# Nanobody substitutions at the interface with a DUF6075 protein

The target is a DUF6075 family protein from Ruminococcus.

Target sequence: KMEIIFDSKRHEELFHKLIKKCKRVRADTISVMYLLALACYDEAQASQMFNFESNCICPENFNQPWQTSGSVRAIRLAFVLWNGYPTEEHQEKNNVYNIFGYSEWDKFFLQAIKLRFQI

Starting nanobody, numbered sequentially rather than by an antibody scheme: QLQLVESGGGLVQAGGSMRLSCAASGSGDNLMDGWHRQAPGKQRELVAAILSRTTDYDDSVKGRFTISRDNTKNTVYLQMNSLKVEDTAVYYCARLVLGSGRLPLYWGQGTQVTVSS

Computed backbone of the complex, before any changes:
């Protein structure tokens, strides 16, 4: 039972566009592209945060002018779901209390986790 | 290492209530807690999940089941009301834990819930 909820038609369309750029489509890439499509307005912004050629996240590109506190939380979750993204150094910023509980986007964050772990 | 132990299952008549508990031992912050169930001949399915203040339920149990968490006891509960025969299953608790570089999923051993008509 894997009906994916989306915030908008734009979120859904960008998600599918980003998935098409991935050479390998697995649970980790699916969850990351879902969250990037939520946080970013277009493919260009998403490509700042994920390098499709090297297949890796780009944490060095935080703090761009287009990023809001909401988009940053979504991108942080994406990076955590990708590989656990430096938990020791960024534990405060990446813990459940700093990502969740702030907005109606929490339901999309839960969707992303379900995609990552196929639950 | 983290261990999850379910309790509270058993036999109950249709229309009755039951509360399952999932006690966690060991270290680690959680990301999400959930209850899953597996009926005979069926795939395991997510029944309820809790993440911070956000809960989510399978449509078949909405309004009847409530997931909750007591952080002081490191325990997750599933309150099941208005039980139906189709709720008969082995119920498993699961926890997703933040870890360095990997997000391990831990499962309990399961507890049988049988609803008789």
């Amino acid at each position: 039972k894997m009906e994916i909820i989306f915030d908008s038609k734009r979120h859904e369309e960008l998600f599918h566009k980003l998935i098409k750029k991935c050479k390998r489509v697995r649970a980790d890439t699916i969850s990351v592209m879902y969250l990037l499509a939520l946080a970013c307005y277009d493919e260009a912004q998403a490509s700042q945060m994920f390098n499709f050629e090297s297949n890796c996240i780009c944490p060095e590109n935080f703090n761009q002018p287009w990023q809001t506190s909401g988009s940053v939380r979504a991108i942080r979750l994406a990076f955590v779901l990708w590989n656990g993204y430096p938990t020791e150094e960024h534990q405060e910023k990446n813990n459940v209390y700093n990502i969740f509980g702030y907005s109606e986007w929490d339901k999309f964050f839960l969707q992303a986790i379900k995609l990552r772990f196929q639950i | 290492q983290l261990q999850l132990v379910e309790s509270g299952g058993g036999l109950v008549q249709a229309g009755g209530s039951m509360r399952l508990s999932c006690a966690a031992s060991g270290s680690g912050d959680n990301l999400m807690d959930g209850w899953h169930r597996q009926a005979p001949g069926k795939q395991r399915e997510l029944v309820a999940a809790i993440l911070s203040r956000t809960t989510d339920y399978d449509d078949s149990v909405k309004g009847r089941f409530t997931i909750s968490r007591d952080n002081t006891k490191n325990t997750v509960y599933l309150q099941m009301n208005s039980l139906k025969v189709e709720d008969t299953a082995v119920y498993y608790c699961a926890r997703l834990v933040l870890g360095s570089g990997r997000l391990p999923l831990y499962w309990g051993q399961g507890t049988q819930v049988t609803v008789s008509s």

Every structure and binding outcome here is a computed prediction, not a measurement.

## 1. L96I and S100F

Computationally, the binder carrying L96I and S100F binds more favorably than the starting design. In CDR3, Ile96 keeps leucine's contact with target Phe117, which binder Leu105 now also meets. The binder's new Phe100 grazes target Thr87, where serine had no steady partner. Fuller nonpolar coverage may explain the gain, but neither substitution is tested alone. Both enter the template, the best design so far, on which further substitutions are made.

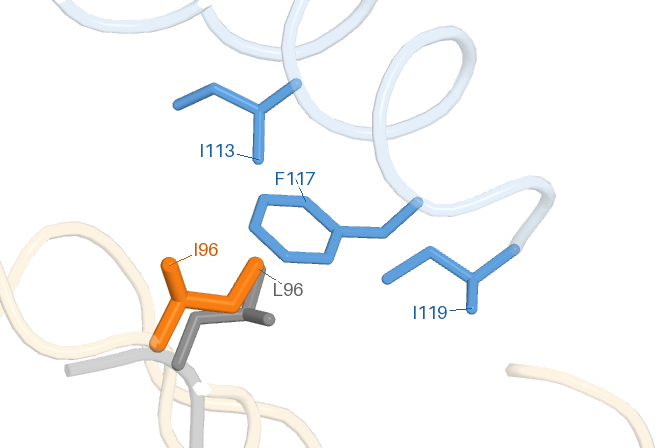
L96I beside target Ile113, Phe117 and Ile119, with the old side chain gray, the new one orange and target residues blue. In every panel, a dashed line is a polar contact in that particular model; the text counts only contacts that most of the models share.

## 2. M32E and L103I

Predicted affinity following M32E and L103I falls far below the template's. In the template, CDR1 Met32 rests against target Leu110 and Ile113, and CDR3 Leu103 against target Val80, Leu81 and Phe117. The variant cannot be placed reliably. Burying glutamate's charge against a nonpolar helix face is a plausible cause, though L103I may contribute.

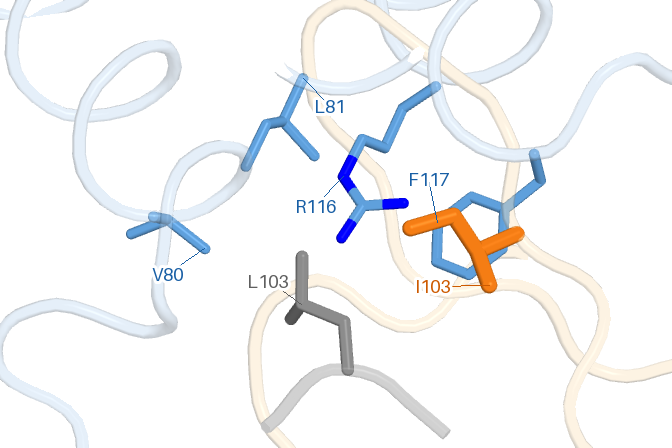
L103I laid onto the template's pose, near target Val80, Leu81 and Phe117.

## 3. S52T and L103V

The S52T and L103V design is classed as roughly affinity-neutral in the prediction. In CDR2, Thr52 lies against target Val96 and Tyr97, whereas serine only skimmed target Phe100 and Gly101. The binder's shorter Val103 keeps target Val80 and Phe117 but no longer reaches Leu81. These changes may offset each other, and the template stays.

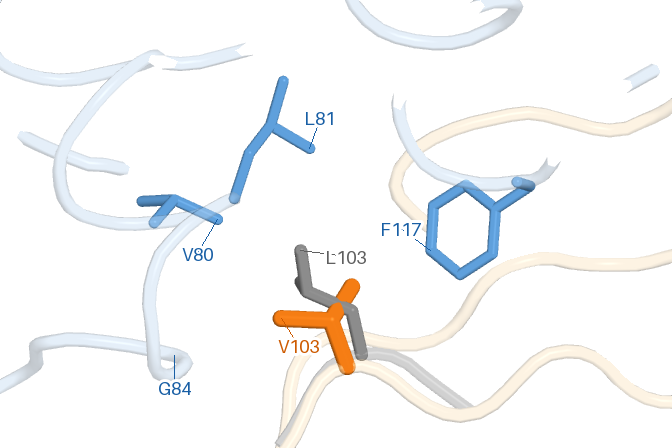
L103V among target Val80, Leu81, Gly84 and Phe117.

## 4. D29L

The binder bearing D29L is predicted to stick about as well as the template. CDR1 Asp29 only brushes target Tyr97, and leucine makes similarly faint contact with target Thr87 and Gln91. A hydrophobic side chain probably earns little where so little of it is buried. The substitution is not kept.

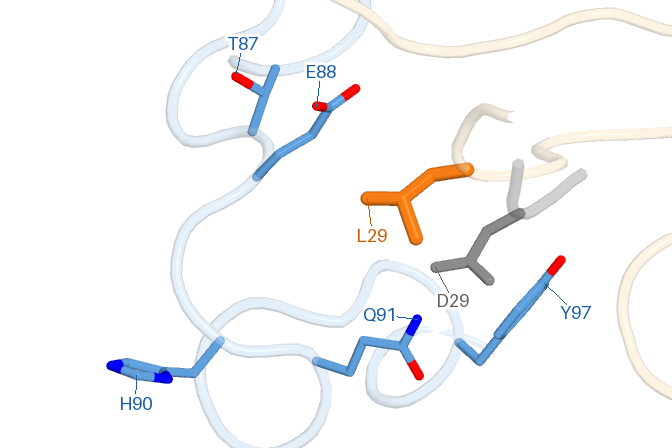
D29L with target Thr87, Gln91 and Tyr97.

## 5. D29E

The D29E variant roughly keeps the template's predicted affinity. Glutamate carries aspartate's charge on a longer arm, trading the light touch on target Tyr97 for packing against target Asn95 and a hydrogen bond to the backbone of target Val96. The new bond may merely replace one to water. The template is unchanged.

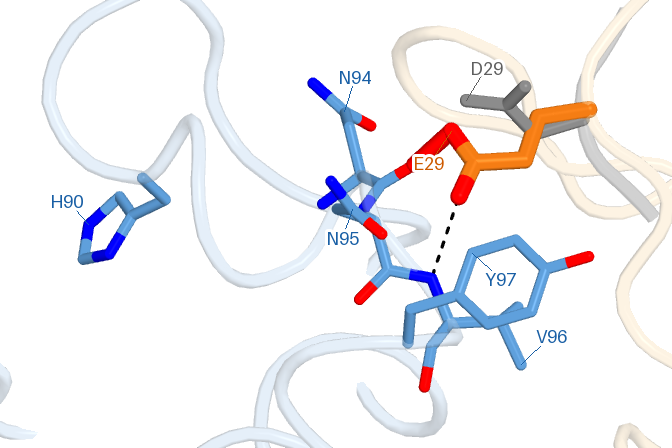
D29E beside target Asn95, Val96 and Tyr97.

## 6. L31M and D56G

After L31M and D56G, predicted affinity is far lower than the template's. Beforehand, CDR1 Leu31 sits against target Phe100 and Ile113, while CDR2 Asp56 touches target Leu110 and forms a salt bridge with target Lys114. No dependable pose emerges for the variant. Methionine is more flexible than leucine, and glycine removes the charge and loosens the backbone, so either or both could be responsible.

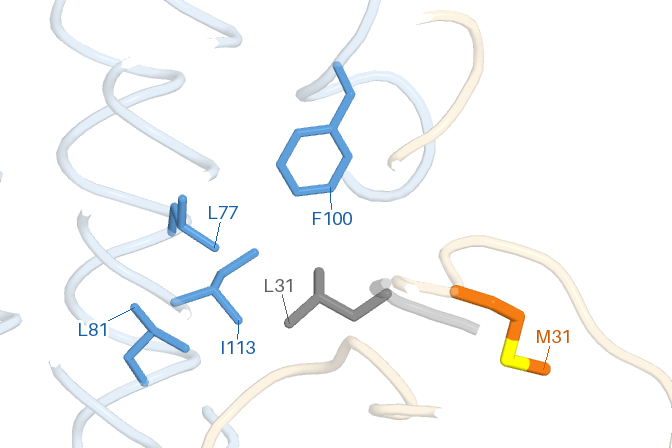
L31M superimposed on the template's pose, with target Leu77, Leu81, Phe100 and Ile113.

## 7. I96N and L103I

Computationally, the binder carrying I96N and L103I binds much less favorably than the template. Binder Ile96 and Leu103 both meet target Phe117 in the template, but the variant's placement is too uncertain to assign contacts. A polar amide probably suits that aromatic ring poorly. However, L103I also appears in design 2 and is never tested alone, so it cannot be cleared.

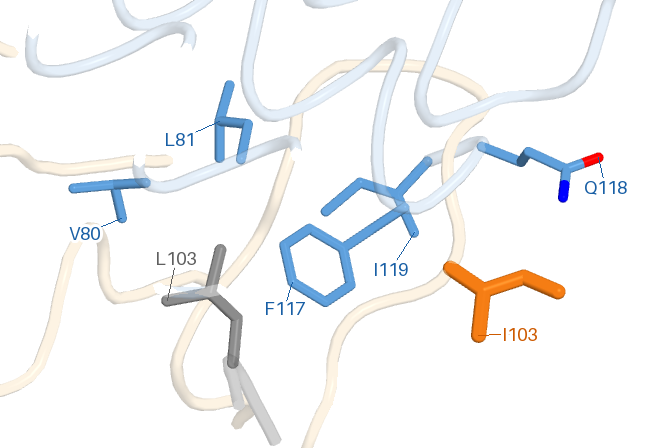
L103I overlaid on the template's pose, near target Val80, Leu81, Phe117 and Ile119.

## 8. L98S

With the template as reference, predicted affinity decreases following L98S. CDR3 Leu98 leans on target Val80, whereas serine makes only glancing contact with target Val96. As this substitution stands alone, the likely cause is the loss of nonpolar packing that a small hydroxyl side chain cannot supply.

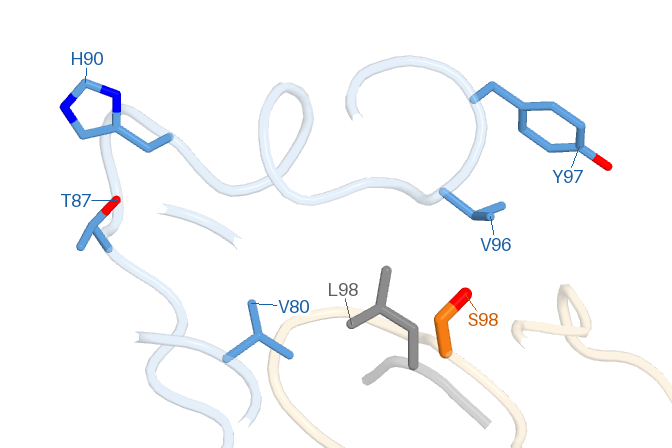
L98S with target Val80, Val96 and Tyr97.

## 9. G99N and L103D

The prediction classes the G99N and L103D design as about affinity-neutral, and the template stays. Binder position 99 has no lasting contact with either residue, and Asp103 gives up leucine's packing against target Val80, Leu81 and Phe117. Elsewhere, binder Pro104 replaces Leu105 on target Phe117, and binder Phe100 meets target Gly84. This CDR3 rearrangement may compensate while keeping the charge off the nonpolar patch.

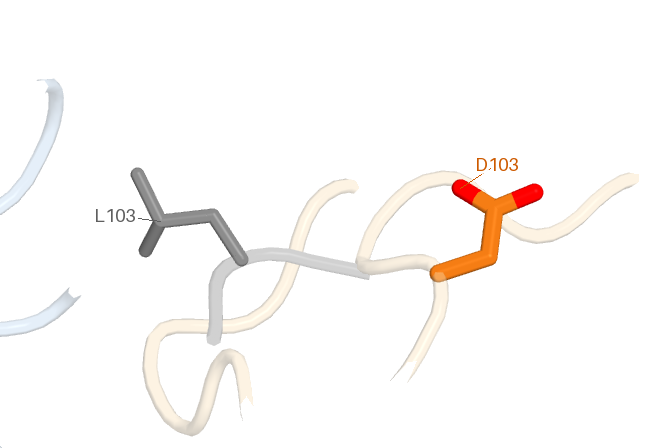
L103D with the old binder laid onto the new pose and no target residue close enough to draw.

## 10. D29K and L51Y

The binder bearing D29K and L51Y is expected to stick less well than the template. Binder Lys29 makes fuller contact with target Tyr97 than aspartate does, and CDR2 Tyr51 keeps leucine's partners, target Phe100 and Leu110. However, binder Leu31 loses target Phe100, and binder Met32 loses target Leu110. The bulkier tyrosine may crowd out its neighbors, although its effect cannot be separated from the charge reversal.

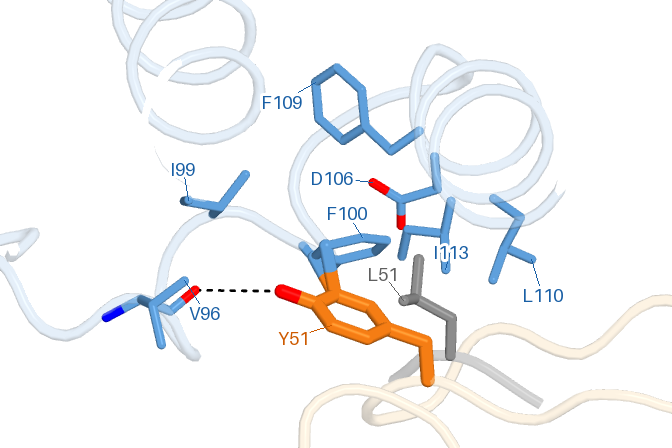
L51Y facing target Phe100, Leu110 and Ile113.

## 11. N30V and L103V

The N30V and L103V variant gains predicted affinity over the template. CDR1 Val30 lightly touches target Val96, where asparagine had no stable contact, and binder Val103 keeps target Val80 and Phe117 while releasing Leu81. The pose shifts: binder Met32 leaves target Leu110, and binder Asp56 loses its salt bridge to target Lys114.

These contacts do not readily explain the gain. L103V is part of a neutral pair in design 3, so the benefit could come from N30V or from the combination. Both substitutions join the template.

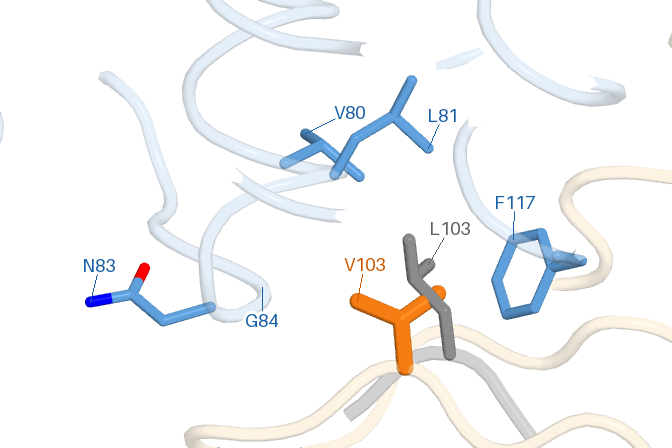
L103V near target Val80, Leu81, Asn83 and Phe117.

## 12. M32A

After M32A, computed affinity is much lower than that of the new template. Binder Met32 reaches target Ile113, whereas alanine meets target Phe117 in a shifted pose. Binder Leu31, His36 and Leu98 lose target Phe100, Ile119 and Val96, respectively. Binder His36 and Ala94 pick up target Phe117 and the Asp56 salt bridge returns, without making up the difference. Methionine's length seems to help seat the whole binder.

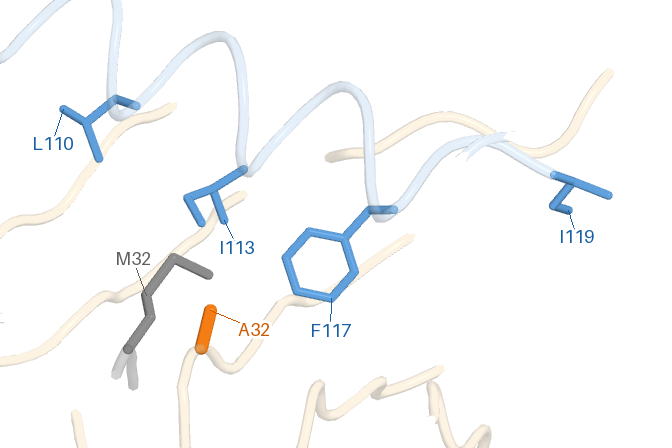
M32A beside target Leu110, Ile113, Phe117 and Ile119.

## 13. T54V

Computationally, the binder carrying T54V compares favorably with the template. CDR2 Thr54 only skims target Phe100, Gly101 and Asp106, while valine settles against target Phe100. Replacing a hydroxyl with a methyl preserves the branched shape and probably offers the aromatic ring a better nonpolar partner. T54V is carried into the template.

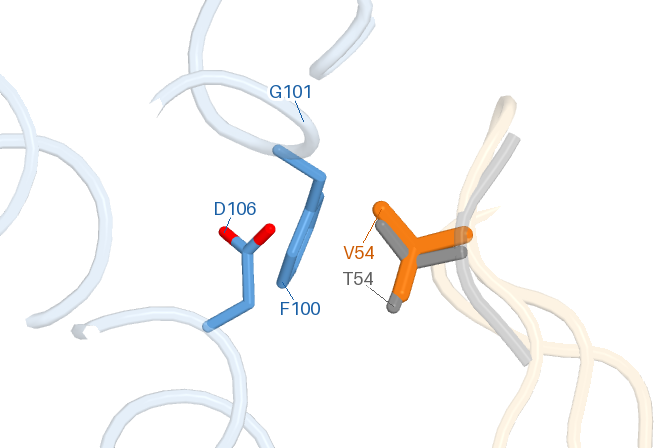
T54V next to target Phe100, Gly101 and Asp106.

## 14. L105W

Relative to the template, modeled affinity drops sharply following L105W. CDR3 Leu105 lies against target Phe117, but tryptophan finds no steady partner, perhaps because it is too large to fit. Binder Asp29 also loses its packing and hydrogen bond with target Asn94, and binder Arg53 its hydrogen bond to target Tyr102. A new contact between binder Leu51 and target Ile113 and the restored Asp56 salt bridge do not compensate.

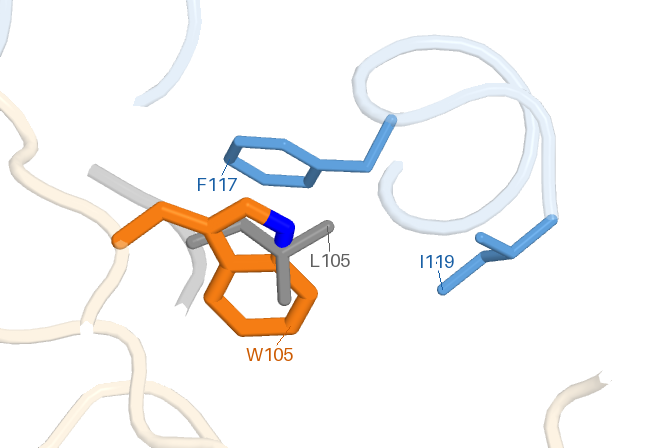
L105W with target Phe117 and Ile119.

## 15. G101T

The G101T design is predicted to be strongly affinity-reducing against the template. CDR3 Gly101 forms a backbone-to-backbone hydrogen bond with target Asn83, which threonine hardly touches. Binder Asp29 loses its hold on target Asn94, and binder Arg53 a hydrogen bond to target Tyr97. Glycine may permit a loop conformation that a branched residue cannot easily adopt.

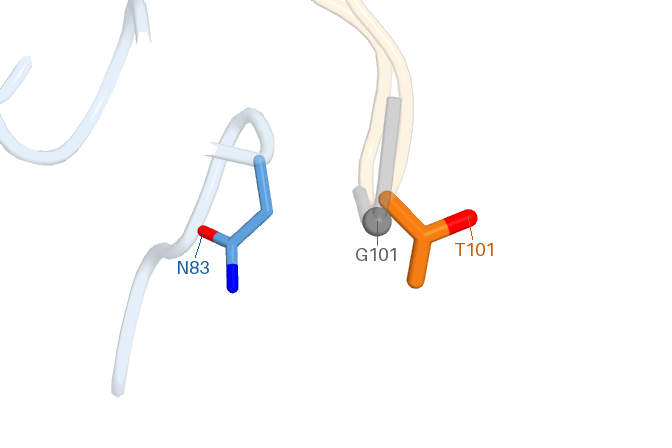
G101T beside target Asn83.

## 16. R102K

The binder bearing R102K is predicted to stick worse than the template. Lysine preserves both arginine's charge and this CDR3 position's backbone hydrogen bond with target Asn83. The losses lie elsewhere: binder Arg53 gives up packing and a hydrogen bond with target Tyr97, and binder Leu98 leaves target Asn94. The effect appears indirect, as the local contacts do not explain it.

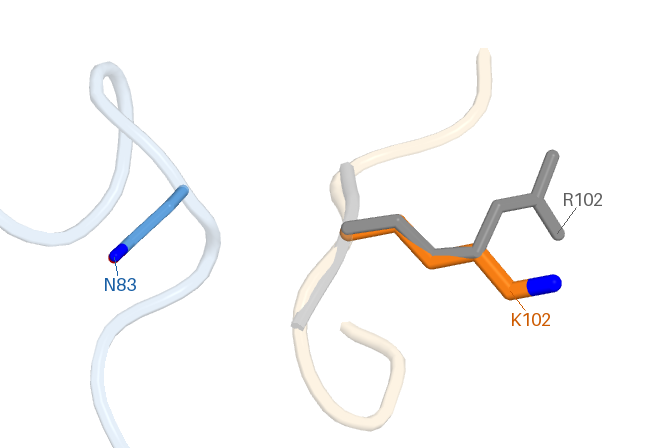
R102K beside target Asn83.

## What the predictions favor

Design 13 is the best overall. It carries N30V, T54V, L96I, S100F and L103V, has a confidently modeled interface, and is predicted to bind far better than the start.

Final sequence: QLQLVESGGGLVQAGGSMRLSCAASGSGDVLMDGWHRQAPGKQRELVAAILSRVTDYDDSVKGRFTISRDNTKNTVYLQMNSLKVEDTAVYYCARIVLGFGRVPLYWGQGTQVTVSS

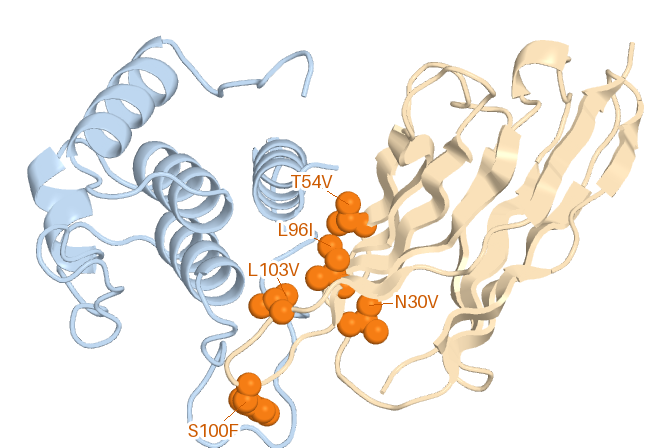
The final complex, with the target pale blue, the binder pale orange and side chains that differ from the start as orange spheres.

The predictions favor nonpolar side chains over the target's Phe100, Leu110 and Ile113, supplied by binder Leu31, Met32, Leu51 and Val54. Single substitutions support long methionine over alanine at position 32, and valine over threonine at 54. Target Phe117 is met by the binder's medium-sized aliphatic Ile96, Val103 and Leu105, although position 103 tolerates some variety. Nearby, framework His36 covers target Ile119.

The target's loops take a mix of packing and hydrogen bonds. Binder Gly101 and Arg102 pair with the backbone of target Asn83, and binder Arg53 bonds to target Tyr97, Tyr102 and the Phe100 backbone. Binder Asp29, Leu98 and Phe100 gather around target Asn94, though position 29 accepts leucine or glutamate in an earlier template.

The predictions disfavor shrinking binder Met32 or Leu98, putting tryptophan at 105 or threonine at 101, and even exchanging Arg102 for lysine. Paired substitutions argue more tentatively against charge at 32, polarity at 96 and extra bulk at 51. The salt bridge to target Lys114 appears dispensable, and worth less than keeping the nonpolar packing and loop hydrogen bonds intact together.